# Side-chain changes in a minibinder against a sugar permease

The binder covers a surface of a sugar permease from Bacilli where methionine, valine, leucine and phenylalanine side chains form a nonpolar patch, accompanied by histidines and several acidic residues. The binder is an 89-residue miniprotein that meets this surface mainly through its first two helices.

Target sequence: MFDLLKKRKKQENELSLYSVAKGNLISITEVQDDVFSKKMLGDGYAIQPVDGKIYSPIKGEVTSIFPTKHAIGIKSDSEIEILVHIGIDTVDLKGIPFETYVKEGDRIDKGTLLSTVNLELLAEKEKSNDVLVIITSENYKELIINQYGLVDENNVIGNLLIK

Starting binder sequence: GKSAFERNLEEFLERGPRIARQANGFEALEVDLQADPVRLVFYMANEDDEKLRRFYTRQLRNILGQLMTPADAARVRVIVGTPAEYAAR

Predicted complex (target, then binder):
């Protein structure tokens, strides 16, 4: 009984992280751009998507939509700050590949559709379509990724242990 | 030879533009090594709001703090400029 209550308390001090897309989950260190792979913007994970639907990995509030729509900022109820970054060097495409379905201030849940991206256009422009989840705040202890490989927006891919 | 501060500043000057590009595009970096503190202006390629400018500035300062001591970091002033500010130069 007491040990089960302790385990419940520790699980409530964790943030479950979901996939942002249907696709192949890879380590952030395998992303082909050292800004991300060396964790210059923070620790995280990446999905190599099979379609262009981009979902929220957490429950929280949308804090920013970047001018070129290539990135969306989200803050959890525990004040964890996350950046969903769609593709690499896609800021150069001036918003053309993206349609955004949320706005700053919106309350969202894991699996809420945030954006769609034209994957064919990214390929045509020779841009990586990796979808990155970056934890940009430092108010956590550890990121744990359960297993890599095929996932969709209903899969928990890991947990963030909260300070 | 180069001091630790000079080596670490050079690394920051290499990393900063790449981070800026991924965040909101990058137009130019203006460097004034004669200023005290050393003055660095990162001009973004895209217009932003004040919230994004603060986010960008925070990320650049976080990298600076990873590369050098607090005392050395205080010798560097990081400024984020807009495309309009760059064009007006």
């Amino acid at each position: 009984m007491f040990d089960l209550l302790k385990k419940r308390k520790k699980q409530e001090n964790e943030l479950s992280l979901y996939s942002v897309a249907k696709g192949n989950l890879i380590s952030i260190t395998e992303v082909q751009d050292d800004v991300f792979s060396k964790k210059m913007l923070g620790d995280g994970y990446a999905i190599q998507p099979v379609d262009g639907k981009i979902y929220s990995p957490i429950k929280g509030e949308v804090t920013s939509i970047f001018p070129t729509k290539h990135a969306i900022g989200i803050k959890s109820d525990s004040e964890i700050e996350i950046l969903v970054h769609i593709g690499i060097d896609t800021v150069d495409l001036k918003g053309i590949p993206f349609e955004t379905y949320v706005k700053e201030g919106d309350r969202i849940d894991k699996g809420t559709l945030l954006s769609t991206v034209n994957l064919e256009l990214l390929a045509e422009k020779e841009k990586s379509n990796d979808v990155l989840v970056i934890i940009t705040s430092e108010n956590y202890k550890e990121l744990i990724i359960n297993q890599y490989g095929l996932v969709d927006e209903n899969n928990v891919i890991g947990n963030l242990l909260i300070k | 030879g180069k001091s630790a501060f000079e080596r670490n500043l050079e690394e920051f000057l290499e990393r900063g533009p790449r981070i800026a590009r991924q965040a909101n595009g990058f137009e130019a970096l203006e460097v004034d090594l004669q200023a005290d503190p050393v003055r660095l202006v990162f001009y973004m390629a895209n217009e932003d709001d004040e919230k994004l400018r603060r986010f960008y500035t925070r990320q650049l300062r976080n990298i600076l703090g990873q590369l050098m001591t607090p005392a050395d970091a205080a010798r560097v002033r990081v400024i984020v400029g807009t495309p309009a500010e760059y064009a007006a130069r």

All structures and binding effects here are computed rather than measured, and they may be mistaken. Each candidate makes one change to the parent, the best design so far, and is compared with it.

Candidate 1. Phe55 to Leu alters a residue in the binder's second helix that rests against target Phe66 and Thr136. Binding is expected to stay level with the parent, so the starting design is kept. Leucine only grazes those two residues, which suggests that close packing by the ring is not essential here.

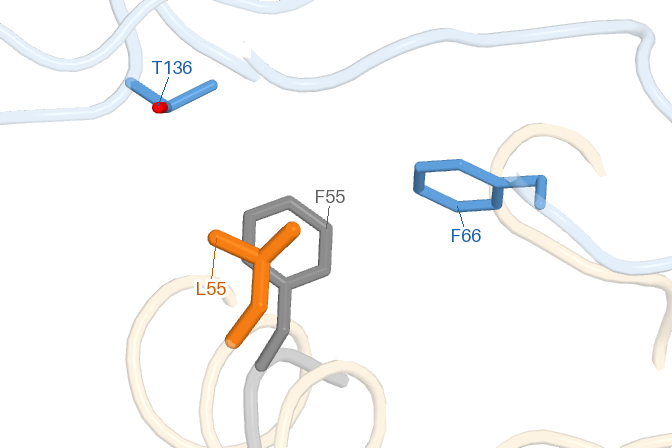
Binder Phe55 (gray) to Leu (orange), with target Phe66 and Thr136 in blue. Here and below, any dashes link polar atoms that lie close in one sampled model; the text goes by what most predictions agree on, which may be fewer bonds.

Candidate 2. Lys51 to His replaces a second-helix residue that forms a salt bridge with target Glu104 and a hydrogen bond to the backbone of target Thr63. Swapped into the parent, the change does not appreciably alter predicted binding and is not kept. Histidine makes no lasting contact. The lysine's bonds may be worth little, as is common where water competes for polar groups.

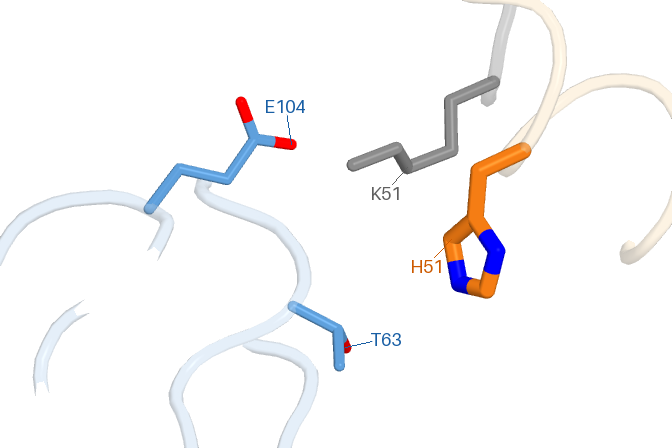
Binder Lys51 to His, with target Thr63 and Glu104.

Candidate 3. Asp49 to Lys reverses the charge of a binder loop residue lying near the similarly negative target Glu104. Once it is made, the modelled interaction is undermined, and the parent stays. The complex cannot be modelled reliably, so no contacts explain the loss. Charge reversal looks attractive on paper, but the aspartate may help shape its own loop.

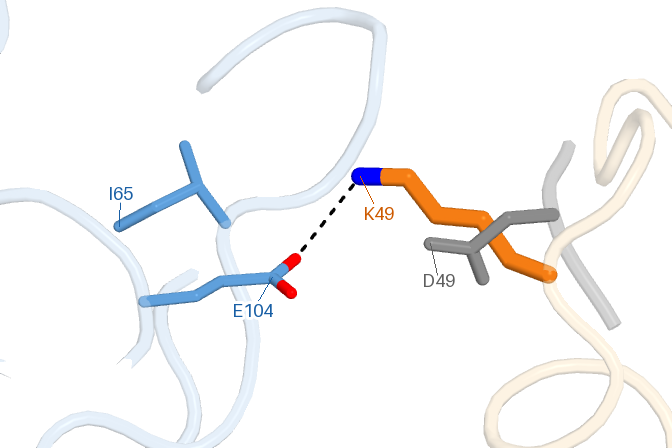
Binder Asp49 to Lys, with target Ile65 and Glu104.

Candidate 4. Arg18 to Tyr changes a residue in the binder's first helix that forms a salt bridge with target Asp34. When it is applied, contact with the target is predicted to weaken, and the change is dropped. The new arrangement is uncertain. A likely cost is the positive charge, since a neutral ring cannot pair with aspartate as arginine does.

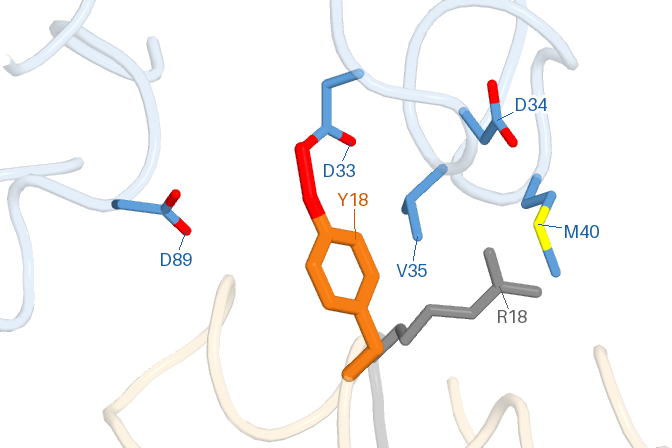
Binder Arg18 to Tyr, with target Asp33, Asp34, Val35, Met40 and Asp89.

Candidate 5. Arg18 to Thr puts a small polar residue in place of the same partner of target Asp34. This binder underperforms the parent in the prediction and is set aside. Again there is no dependable structure. With both a large and a small neutral residue falling short, lost charge is a more plausible cause than size.

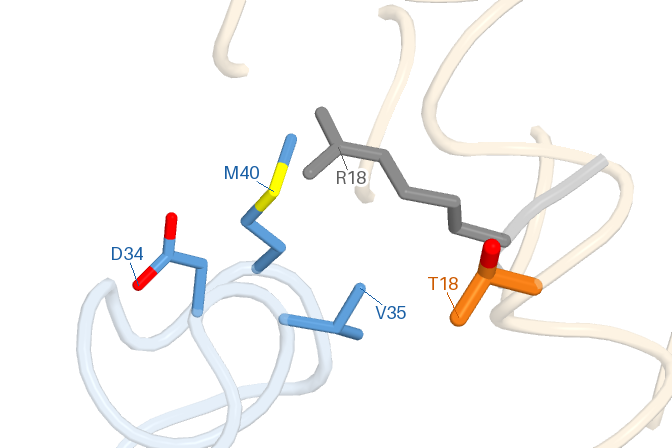
Binder Arg18 to Thr, with target Asp34, Val35 and Met40.

Candidate 6. Gln22 to Asn shortens a first-helix side chain by one carbon. The glutamine hydrogen-bonds to target Asp33 and Asp89, including the latter's backbone, and lies against Val35 and Phe36, while its own backbone bonds to target His70 and His85. Predicted binding suffers, so glutamine stays. The new contacts cannot be read with confidence, but the shorter side chain probably leaves its amide out of reach of those partners.

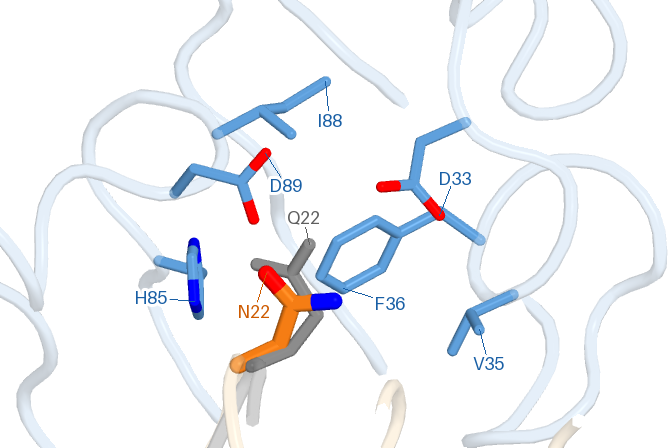
Binder Gln22 to Asn, with target Asp33, Val35, Phe36, His85, Ile88 and Asp89.

Candidate 7. Leu52 to Met changes a second-helix residue nestled against target Phe66 and Pro67. Binding is expected to match that of the parent, which is retained. Methionine touches target Ser64 and Phe66. Elsewhere, binder Asp49 is no longer close to target Glu104, and binder Phe55 loses its contact with target Thr136. These small gains and losses may cancel.

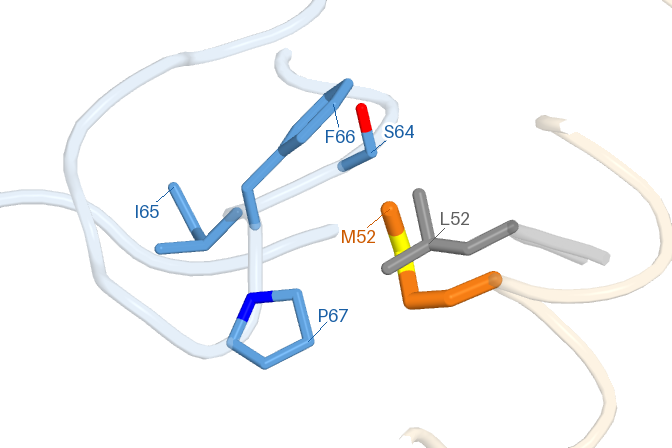
Binder Leu52 to Met, with target Ser64, Ile65, Phe66 and Pro67.

Candidate 8. Asp48 to Val makes a binder loop residue nonpolar where it only brushes target Pro67. The swap leaves computed binding about the same and is not carried forward. Valine finds no stable partner, although binder Lys51 now also leans on target Glu104. Position 48 seems too peripheral for a nonpolar group to help.

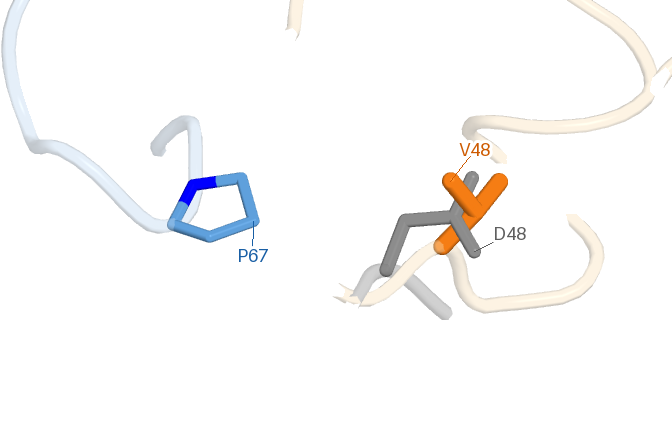
Binder Asp48 to Val, with target Pro67.

Candidate 9. Arg21 to Gly removes a first-helix side chain that forms salt bridges with target Asp89 and Asp92 but also sits near the positive target Lys127. The predicted interaction is roughly preserved, and the parent stands. Glycine lightly touches target Val91, and binder Gln22 gains packing against target Asp89. That gain, together with relief from repulsion, may offset the lost bridges.

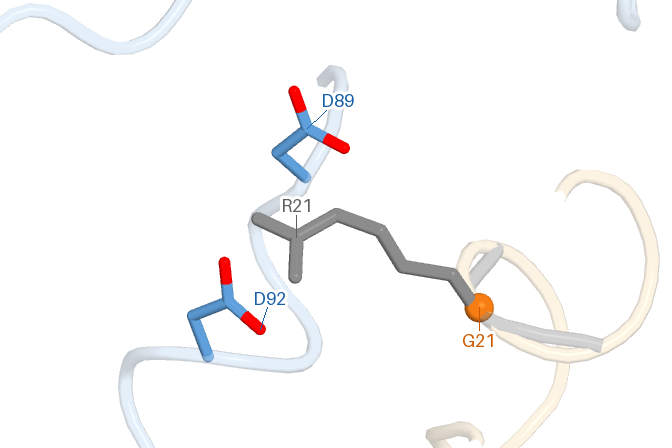
Binder Arg21 to Gly, with target Asp89 and Asp92.

Candidate 10. Gln22 to Ser trims the residue that reaches target Asp33, Asp89, Val35 and Phe36 to a small hydroxyl side chain. Contact with the target is expected to weaken, so the change is discarded. No trustworthy placement emerges. Like asparagine, serine is polar but short, which supports the idea that this site needs glutamine's reach.

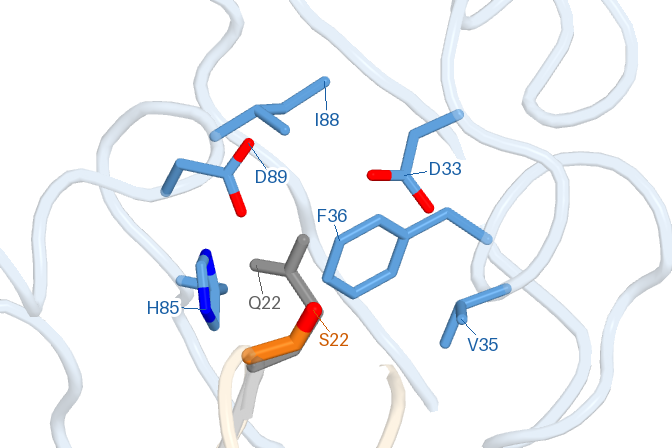
Binder Gln22 to Ser, with target Asp33, Val35, Phe36, His85, Ile88 and Asp89.

Candidate 11. Arg18 to Lys exchanges the guanidinium group paired with target Asp34 for an amine. This binder is predicted to outperform the parent and becomes the new parent. Lysine keeps the salt bridge, consistent with a preference for positive charge that tyrosine and threonine cannot meet. The contacts do not explain its advantage over arginine.

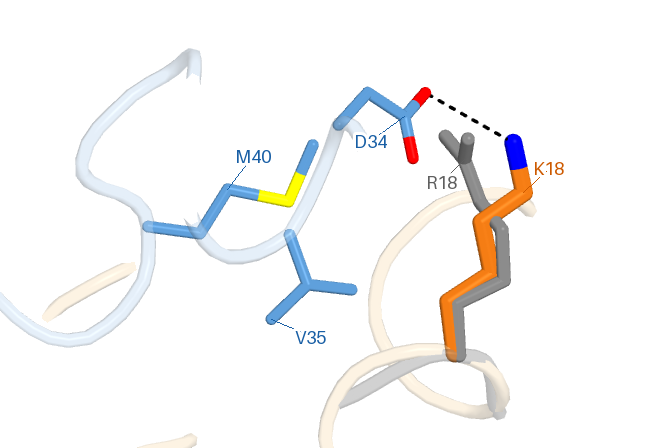
Binder Arg18 to Lys, with target Asp34, Val35 and Met40.

Candidate 12. Ile63 to Met changes a second-helix residue that lies against target Met40. Modelled binding is essentially unaffected, and the Lys18 parent remains. Methionine touches the same target residue, so one nonpolar side chain appears simply to stand in for another of similar size.

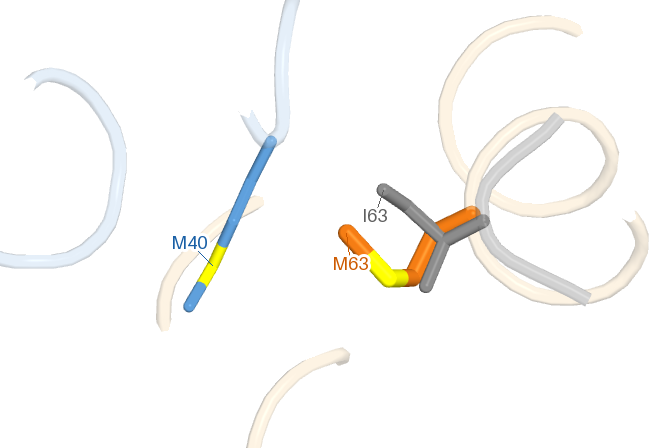
Binder Ile63 to Met, with target Met40.

Candidate 13. Gln66 to Trp places a large aromatic group at a second-helix position with no consistent target contact. Binding is expected to decrease sharply relative to the parent, and glutamine is kept. The modelled complex is too uncertain to show why. The bulky ring might crowd the nearby target loop or disturb the binder itself, so a residue without contacts is not necessarily free to change.

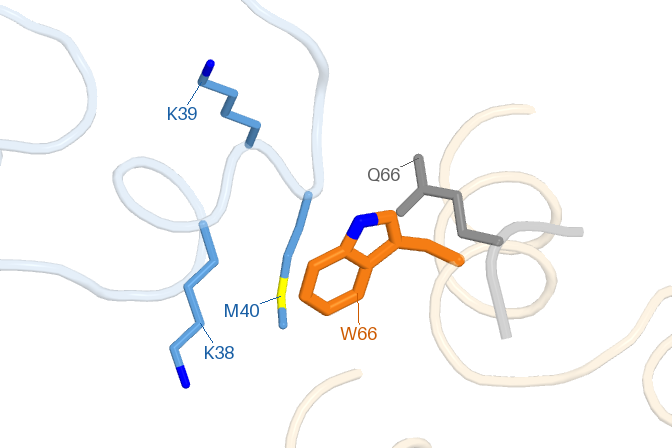
Binder Gln66 to Trp, with target Lys38, Lys39 and Met40.

Candidate 14. Ile63 to Tyr puts an aromatic ring in place of the branched side chain touching target Met40. Swapped into the parent, it greatly boosts predicted binding and is carried forward with Lys18. Tyrosine still lies against Met40. Binder Gln66 gains a hydrogen bond to the backbone of target Lys39, and binder Arg15 gains a salt bridge with target Asp34 while nearing the like-charged target Lys38. Aromatic rings pair well with methionine, so tyrosine may cover Met40 better than isoleucine or methionine does and help seat the neighboring residues.

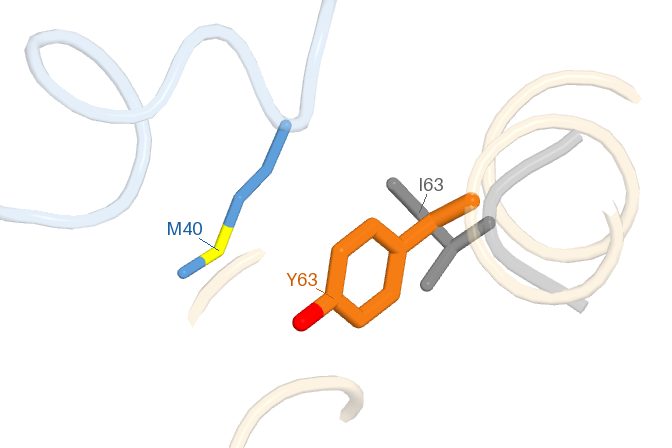
Binder Ile63 to Tyr, with target Met40.

Candidate 15. Ala23 to Leu enlarges a first-helix residue whose contact is a hydrogen bond from its backbone to target His70. Once the change is made, the computed interaction is greatly strengthened, and this candidate becomes the parent. Leucine keeps the backbone bond and reaches target Leu41. It probably buries nonpolar surface that alanine's methyl group leaves uncovered.

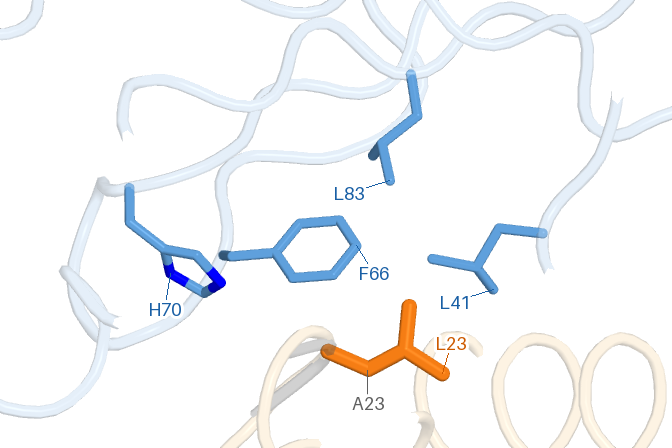
Binder Ala23 to Leu, with target Leu41, Phe66, His70 and Leu83.

The best design overall combines Arg18 to Lys, Ile63 to Tyr and Ala23 to Leu. It is predicted to bind far better than the starting design, and its interface is modelled with confidence.

Final binder sequence: GKSAFERNLEEFLERGPKIARQLNGFEALEVDLQADPVRLVFYMANEDDEKLRRFYTRQLRNYLGQLMTPADAARVRVIVGTPAEYAAR

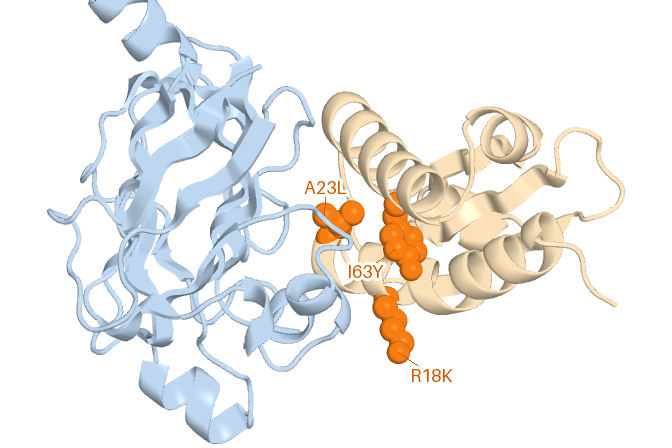
The final complex, with the target in pale blue, the binder in pale orange, and the changed side chains Lys18, Leu23 and Tyr63 as orange spheres.

Against this target, the predictions favor thorough coverage of Met40 and Leu41. The large gains come from tyrosine at binder position 63 and leucine at 23, on a patch also contacted by binder Arg15, Ile19 and Gln59. Binder Leu52, Phe55 and Tyr56 cover target Phe66, where the fit seems more forgiving: methionine at 52 or leucine at 55 serves about as well.

Among polar residues, the predictions favor glutamine at binder position 22, reaching target Asp33 and Asp89. They also favor a positive residue at 18, preferably lysine, although its salt bridge to target Asp34 does not appear in the final model. The salt bridges from binder positions 21 and 51 can each be given up with little predicted effect. The changes to avoid are shorter side chains at 22, neutral ones at 18, lysine at 49 and tryptophan at 66, where the final design's glutamine bonds to the target backbone.